The target is an acyl carrier protein from Streptomyces.

Target sequence: MTVSSEVPATGVRESVKEAVAQVLEREGVDPAVDLFDQGVTSLAFIRIVAQLNEKYGVKLDVTELEDASIDSLAALVDAETGGKDRLTQKGAR

Starting antibody Fv, with VH and VL each numbered sequentially: VH: QVQLVQSGAEVKKPGASVKVSCKASGYDFKKGAINWMRQAPGQGLEWMGWILPKFGLTTYADKFQGRVTFTLDTSISTAYMELSRLRSDDTAVYYCARQERGSGGLDYWGQGTLVTVSS VL: DVVMTQSPLSLPVTLGQPASISCRSSQSFLHSNGNTYFHWYLQKPGQSPQLLIYLVSNPFSGVPDRFSGSGSGTDFTLKISRVEAEDVGVYYCMQKDFLTNTFGQGTKLEIK

Predicted complex (target, then binder):
Amino acid sequence: MTVSSEVPATGVRESVKEAVAQVLEREGVDPAVDLFDQGVTSLAFIRIVAQLNEKYGVKLDVTELEDASIDSLAALVDAETGGKDRLTQKGAR
Amino acid sequence: QVQLVQSGAEVKKPGASVKVSCKASGYDFKKGAINWMRQAPGQGLEWMGWILPKFGLTTYADKFQGRVTFTLDTSISTAYMELSRLRSDDTAVYYCARQERGSGGLDYWGQGTLVTVSS
Amino acid sequence: DVVMTQSPLSLPVTLGQPASISCRSSQSFLHSNGNTYFHWYLQKPGQSPQLLIYLVSNPFSGVPDRFSGSGSGTDFTLKISRVEAEDVGVYYCMQKDFLTNTFGQGTKLEIK
């Protein structure tokens, strides 16, 4: 059987984790816990959102979030991109 | 029923600050941003920014950056707008309004607070 | 840098006649979810603004069916099929971008 059928490319959740780690200059952020409960400032949060907006070519509306976790941000990115692979959209326009 | 009730009219001298309150009722205060607008006499609506009560996250229109501050007291479901270093052209009616989740529309507005800046 | 331009700025109308207000955005804001976050507000004399139409074409609760909104891209229109005395006031378009909102200049509707 094919080995590649379940192998994911870099996922949206992993990209959000990377953006968070880069802005905070630390690792070990719990993806299910609200970032503001993990010491993230409003400025840092806006910087994370700005990086995601640029990477995915979207305009994330953070006022629609239930919580500010990595998992929730990833879900918002998925909703704004329709779940499409961001890499196929990066070079097209 | 959703209701936003603002503090009363204020008269201030140039260089002072003003703090306007906006008490919300009839909905979960943490759901949806509170937007602030102003309207100078005879002029149109001008958006000043919003605060999201759930996170305390704020955004300010560029024109007001550095002079305006939005704060909250979630225990009494109240948002505040403070405008500093007042000038005569800050004379306006100031409004708060709830942003509805989903639509993004400003569906309920406070009654407005007249702030007059004069020497 | 979104600019919302309304036309006309002053709209005198005879009672019972139709009215049309245009709003043009400097940028198009069609989201991937299919929504355009564009709204109309009415401010009656001496009152706070009230939401009239949301997401281009949806009347808010309690808005009479003589009000309709349409448009796409950068061009949007509010129509009143038959103007009544209670329709007097200033109409504002507004567009929501990412973190910001932008109002048009307003259109003052009055009975001539």

All structures and binding effects described here are computed predictions, not experimental measurements.

Problem 1. Is the variant with VH p.Gly56Asp, VH p.Leu57Asp and VL p.Ser32Gly predicted to be a stronger binder than its parent, the starting design?

Solution. No, it is predicted to be much weaker, and the parent stays. In the parent's CDR-H2, VH Leu57 rests against target Ser42, Phe45 and Ile46, and VH Gly56 grazes Ser42. In CDR-L1, VL Ser32 hydrogen-bonds to the backbone of target Glu80. The variant cannot be placed reliably on the target. A carboxylate probably suits that largely nonpolar patch poorly, but the substitutions are not tested separately.

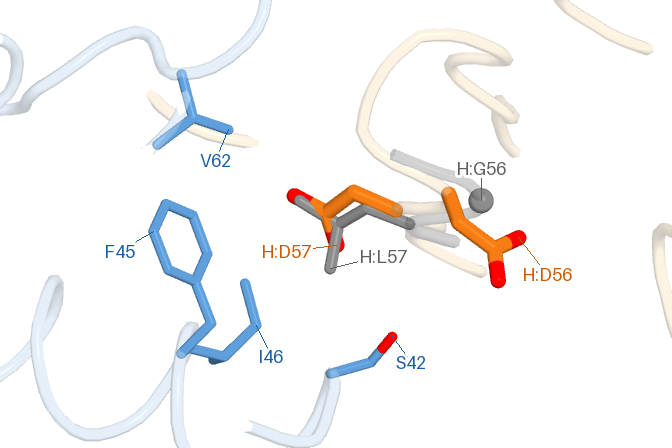
VH p.Leu57Asp and p.Gly56Asp overlaid on the parent's pose, with old side chains gray, new ones orange, and target Ser42, Phe45, Ile46 and Val62 blue. Throughout, dashed lines are the polar contacts of just the one model drawn; the text goes by what most predictions agree on, which may be fewer bonds.

Problem 2. Does VH p.Phe55Leu leave predicted binding intact?

Solution. Yes, predicted binding is essentially untouched, and the parent is kept. The CDR-H2 phenylalanine lies against target Phe36, Leu65, Asp67 and Ala68. Leucine trades Leu65 for target Phe45 and keeps the rest, suggesting that a smaller hydrophobic side chain can stand in for the ring.

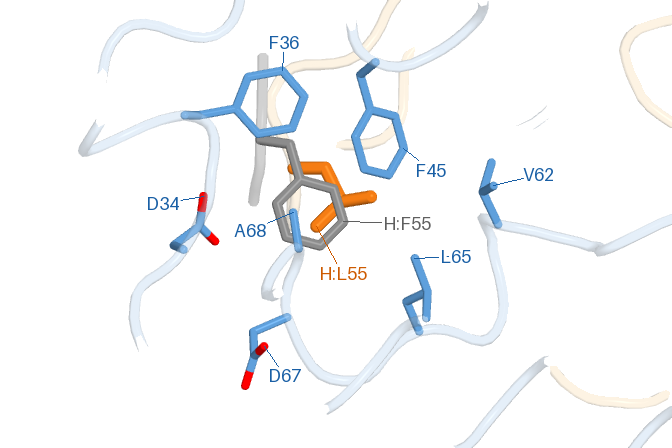
VH p.Phe55Leu among target residues including Phe36, Phe45, Leu65, Asp67 and Ala68.

Problem 3. Is the VL p.Phe98Trp variant worth pursuing for predicted binding?

Solution. Yes, it is expected to bind better, and it becomes the parent. The CDR-L3 phenylalanine contacts target Val49, Asn53, Lys59 and Leu60. Tryptophan still meets Val49, Asn53 and Lys59, reaches target Ala50, and hydrogen-bonds to the Leu60 backbone. The gain plausibly comes from the indole, which offers a broader surface and an NH donor that phenylalanine lacks.

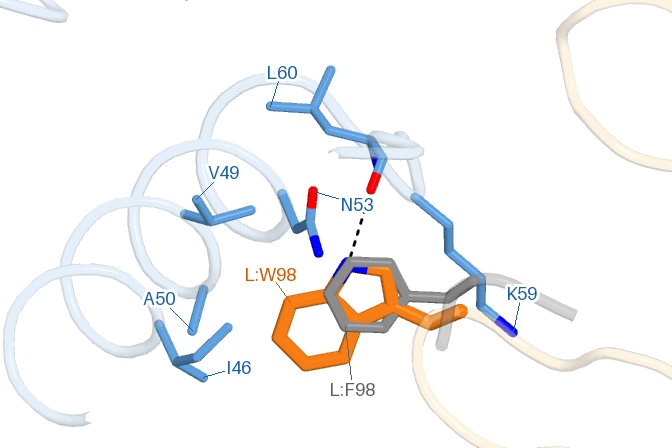
VL p.Phe98Trp beside target Val49, Ala50, Asn53, Lys59 and Leu60.

Problem 4. Is the variant with VH p.Lys54Asn, VL p.His31Arg and VL p.Trp98Tyr predicted to be a stronger binder?

Solution. No, it is modelled as weaker and is dropped. In CDR-H2, VH Asn54 hydrogen-bonds to the backbone of target Leu65 as well as Glu66, but loses lysine's packing against Glu66. In CDR-L1, VL Arg31 merely leans on target Lys59, whereas histidine bonds to the Lys59 backbone and to target Glu80. VL Tyr98 touches target Lys59 and Leu60 but gives up the backbone hydrogen bond and the helix contacts at Val49, Ala50 and Asn53. Any of these losses could contribute.

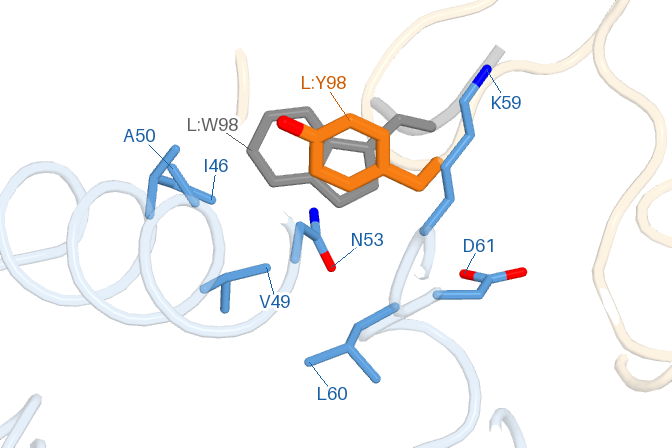
VL p.Trp98Tyr beside target Val49, Ala50, Asn53, Lys59 and Leu60.

Problem 5. Does VH p.Lys54Arg leave predicted binding intact?

Solution. No, it severely impairs predicted binding, so lysine stays. Lysine lies along target Glu66 and bonds to its backbone, while arginine forms a salt bridge with target Asp34 in a shifted pose. Some contacts appear, including VH Leu52 with target Val62. However, VH Leu57 leaves target Ser42, and VL His31 and Asp97 lose their bonds to target Lys59. The new salt bridge seems not to repay this rearrangement.

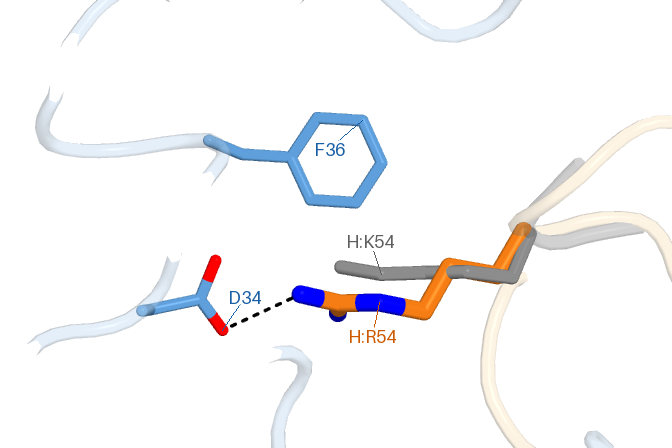
VH p.Lys54Arg near target Asp34 and Phe36, with the parent overlaid on the variant's pose.

Problem 6. Is the variant with VH p.Gly102Tyr, VL p.His31Asn and VL p.Ser32Asn worth pursuing for predicted binding?

Solution. Yes, it is predicted to bind better, and all three substitutions pass into the parent. Where serine bonds to the backbone of target Glu80, the longer VL Asn32 bonds to its side chain and rests on target Val58. Neither VL Asn31 nor VH Tyr102, in CDR-H3, holds a lasting contact, so histidine's bonds to target Lys59 and Glu80 and glycine's backbone bond to target Glu64 disappear.

Elsewhere, VH Thr58 gains hydrogen bonds to target Ser42 and VL Trp98 reaches target Ile46, while VH Trp50 and Gln99 release target Thr63. The benefit may lie in these indirect adjustments, and no single substitution can be credited.

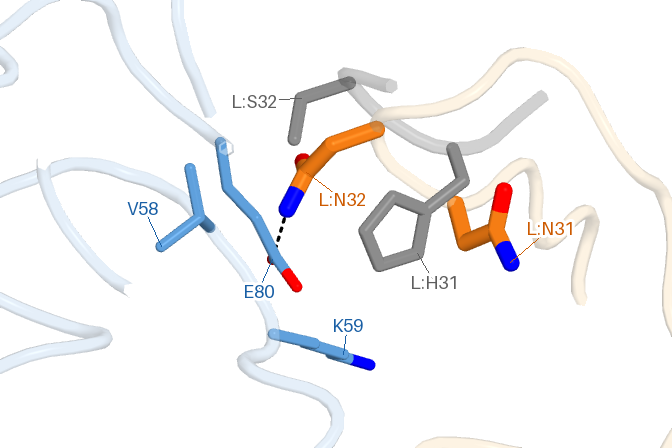
VL p.Ser32Asn and p.His31Asn beside target Val58, Lys59 and Glu80.

Problem 7. Is the VL p.Trp98Val variant predicted to be a stronger binder?

Solution. No, it is computed to be far weaker, and tryptophan is retained. The indole spans target Ile46, Val49, Ala50, Asn53 and Lys59 and bonds to the Leu60 backbone. With valine, no dependable binding arrangement emerges. Hydrophobicity alone appears insufficient, since valine is short and its side chain cannot donate a hydrogen bond.

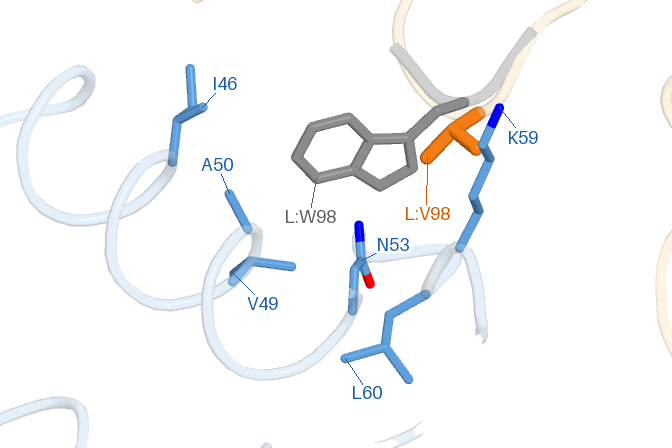
VL p.Trp98Val overlaid on the parent's pose, near target Ile46, Val49, Ala50, Asn53, Lys59 and Leu60.

Problem 8. Do VH p.Ile34Leu, VH p.Thr58Ala and VL p.Trp98Phe together leave predicted binding intact?

Solution. No, they greatly impair modelled binding, and none is kept. VH position 34, in CDR-H1, has no persistent target contact with either residue. In CDR-H2, VH Ala58 lacks threonine's hydroxyl and loses both side-chain and backbone bonding to target Ser42. VL Phe98 keeps target Val49, Asn53 and Lys59 but loses Ile46, Ala50 and the Leu60 bond. Trial 3 suggests that removing tryptophan contributes, though its share here is unknown.

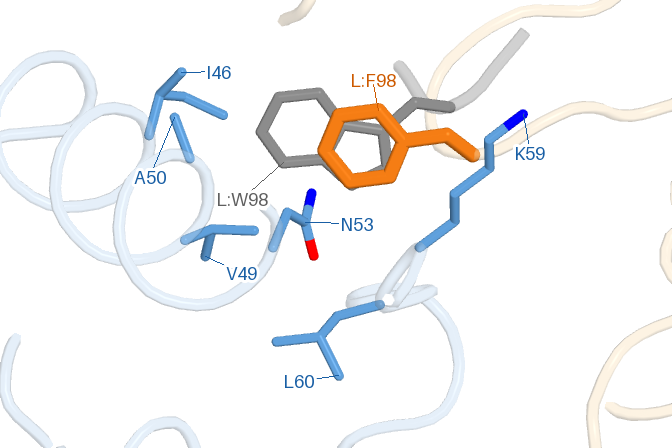
VL p.Trp98Phe beside target Ile46, Val49, Ala50, Asn53, Lys59 and Leu60.

Problem 9. Is the variant with VH p.Lys54Arg, VL p.Asn32Gly and VL p.Asp97Leu worth pursuing for predicted binding?

Solution. No, it is expected to bind much worse, and the parent stands. VH Arg54 again exchanges target Glu66 for a salt bridge with Asp34, and the antibody shifts, with VH Leu57 losing target Phe36 and Ser42. VL Gly32 only skims the target from Ala79 to Gly82, without asparagine's hold on Val58 and Glu80. In CDR-L3, the uncharged VL Leu97 cannot replace aspartate's salt bridge to target Lys59. Each substitution is a plausible liability.

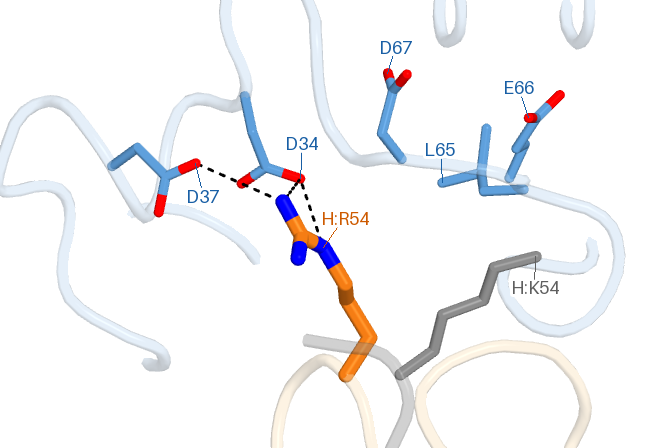
VH p.Lys54Arg among target Asp34, Asp37, Leu65, Glu66 and Asp67.

Problem 10. Is the current parent with VH p.Lys54Arg alone predicted to be a stronger binder?

Solution. No, it is predicted to be weaker, so lysine remains. This time arginine preserves the contact with target Glu66 and adds hydrogen bonds to the backbone of target Thr63 and Leu65. These contacts do not explain the decline, and pairing with target Asp34 cannot be the whole reason arginine fares poorly.

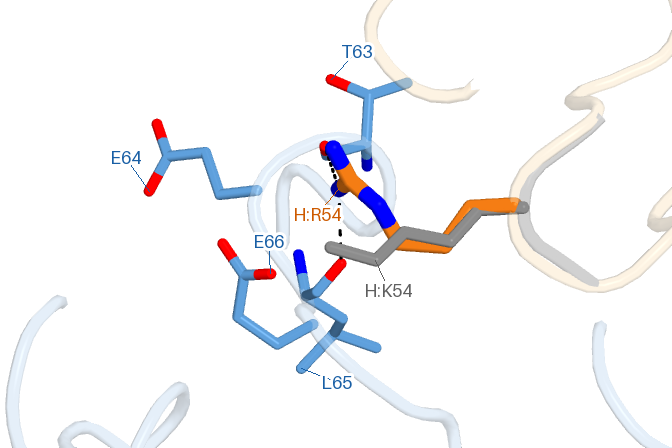
VH p.Lys54Arg beside target Thr63, Glu64, Leu65 and Glu66.

Problem 11. Does VL p.Lys96Tyr leave predicted binding intact?

Solution. No, it sharply impairs computed binding and is discarded. The CDR-L3 lysine only brushes target Asp61, and tyrosine is similarly marginal against Asp61 and Thr63. VL Asn32 gains a bond to the target Glu80 backbone, but VL Trp98 loses target Ile46 and Asn53. Disturbing that tryptophan or removing a positive charge near Asp61 may matter, as the direct contacts hardly account for so large a drop.

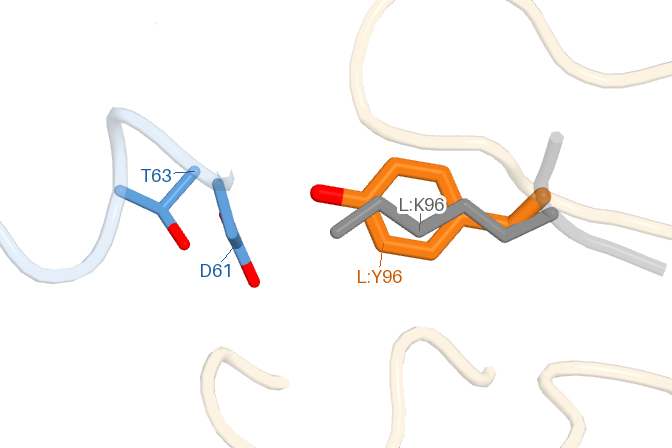
VL p.Lys96Tyr near target Asp61 and Thr63.

Problem 12. Is the VH p.Thr59Trp variant worth pursuing for predicted binding?

Solution. No, it is modelled to bind worse, and threonine stays. In CDR-H2, tryptophan settles against target Ile46, which threonine scarcely reaches, and VH Trp50 and Gln99 regain target Thr63. However, VH Thr58 loses its bonds to target Ser42, and VH Leu57 loses target Phe36. The added bulk probably costs its neighbours more than it contributes.

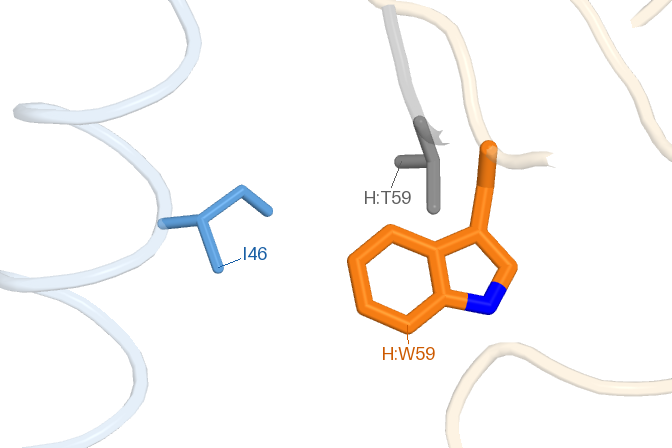
VH p.Thr59Trp beside target Ile46.

Problem 13. Is the VH p.Leu57His variant predicted to be a stronger binder?

Solution. No, it is predicted to be far weaker, and leucine is kept. Leucine nestles among target Phe36, Ser42, Phe45 and Ile46, whereas the histidine variant has no trustworthy placement. This trial isolates the position and suggests that a flat, polar imidazole is a poor match for this mostly hydrophobic surface.

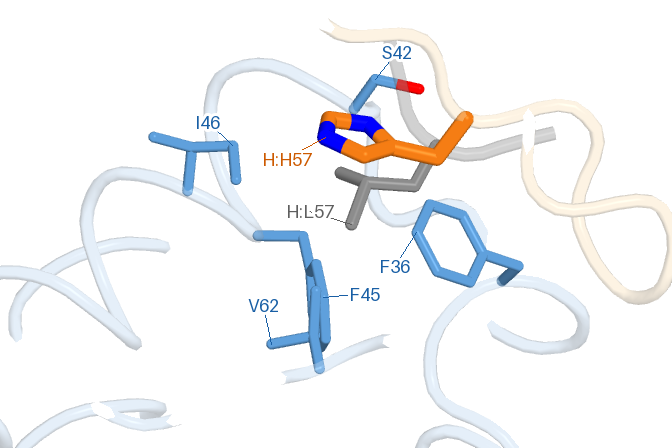
VH p.Leu57His overlaid on the parent's pose, near target Phe36, Ser42, Phe45, Ile46 and Val62.

Problem 14. Do VH p.Leu57Ala, VL p.Phe29Met and VL p.Asp97Glu together leave predicted binding intact?

Solution. No, they badly impair predicted binding, and the parent is unchanged. In the parent, VH Leu57 covers the patch around target Phe45, while target Lys59 lies against VL Phe29 of CDR-L1 and pairs with VL Asp97. The variant's pose is too uncertain to assign contacts. Alanine is probably too small to replace leucine, although the VL substitutions could also be responsible.

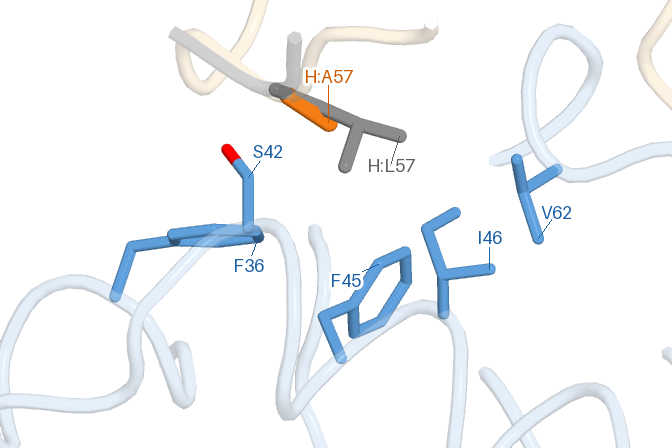
VH p.Leu57Ala overlaid on the parent's pose, near target Phe36, Ser42, Phe45, Ile46 and Val62.

Problem 15. Is VH p.Phe55Leu, made on the current parent, worth pursuing for predicted binding?

Solution. Yes, the variant is expected to bind better and becomes the parent. Leucine keeps target Leu65 and Asp67 while giving up Phe36 and Ala68. Meanwhile, VH Leu57 reaches target Val62, and VH Arg101 in CDR-H3 gains a salt bridge with target Glu64. The smaller side chain may let other residues settle more closely in this parent. The same substitution is neutral in trial 2, so its value appears to depend on the changes adopted since.

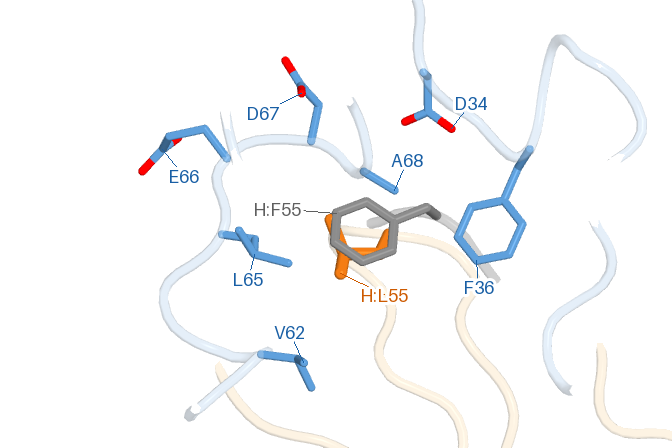
VH p.Phe55Leu among target residues including Phe36, Val62, Leu65, Asp67 and Ala68.

Problem 16. Is the variant with VH p.Lys31Gly, VL p.Leu30Val and VL p.Asn32Ser predicted to be a stronger binder?

Solution. No, it is predicted to bind about as well, and the parent is retained. VH position 31 in CDR-H1 and VL position 30 in CDR-L1 make no sustained target contact before or after. VL Ser32 keeps a hydrogen bond to target Glu80 but loses asparagine's contacts with target Val58 and Lys59. VL Phe29 comes to rest on Lys59, which may compensate.

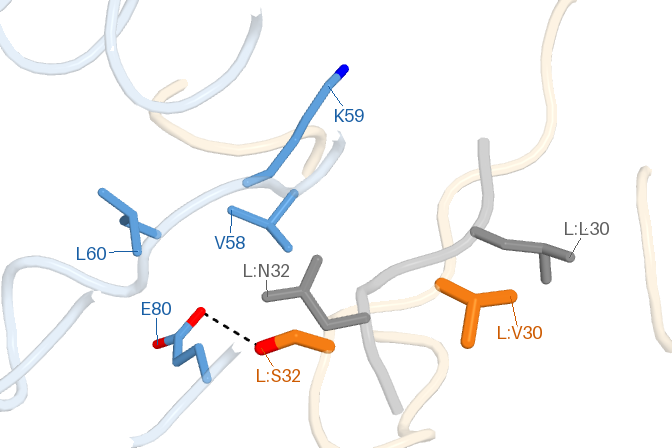
VL p.Asn32Ser and p.Leu30Val near target Val58, Lys59, Leu60 and Glu80.

The best design overall comes from trial 15: VH: QVQLVQSGAEVKKPGASVKVSCKASGYDFKKGAINWMRQAPGQGLEWMGWILPKLGLTTYADKFQGRVTFTLDTSISTAYMELSRLRSDDTAVYYCARQERYSGGLDYWGQGTLVTVSS VL: DVVMTQSPLSLPVTLGQPASISCRSSQSFLNNNGNTYFHWYLQKPGQSPQLLIYLVSNPFSGVPDRFSGSGSGTDFTLKISRVEAEDVGVYYCMQKDWLTNTFGQGTKLEIK

It carries VH p.Phe55Leu and p.Gly102Tyr with VL p.His31Asn, p.Ser32Asn and p.Phe98Trp. It is predicted to bind far better than the starting design, and its interface is modelled with confidence.

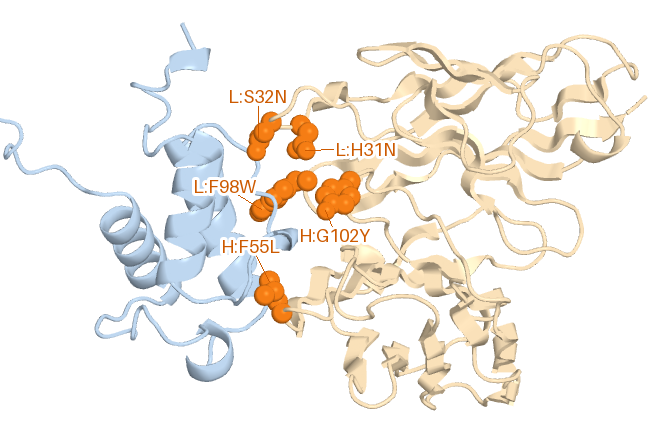
The final complex, with the target pale blue, the antibody pale orange, and side chains that differ from the start as orange spheres.

Against this target, the predictions favor a hydrophobic anchor on each chain. VH Leu57 supplies a branched nonpolar side chain to target Phe36, Ser42, Phe45, Ile46 and Val62. VL Trp98 lays a broad ring against the target helix from Ile46 to Asn53 and donates a hydrogen bond to the Leu60 backbone.

Around these anchors, the favored design has VH Lys54 and Leu55 along the target loop from Leu65 to Asp67, and the hydroxyl-bearing VH Thr58 at target Ser42. It pairs VH Arg101 with target Glu64 and VL Asp97 with target Lys59, and offers target Glu80 a small polar residue, asparagine or serine, at VL position 32. The roles of VH positions 58 and 101 and VL positions 32 and 97 are less certain, because none is changed alone.

The predictions argue against polar or very small residues at VH position 57, smaller replacements for VL Trp98, arginine at VH position 54, tryptophan at VH position 59 and tyrosine at VL position 96. They also caution against adding a contact at the expense of those the anchors already make.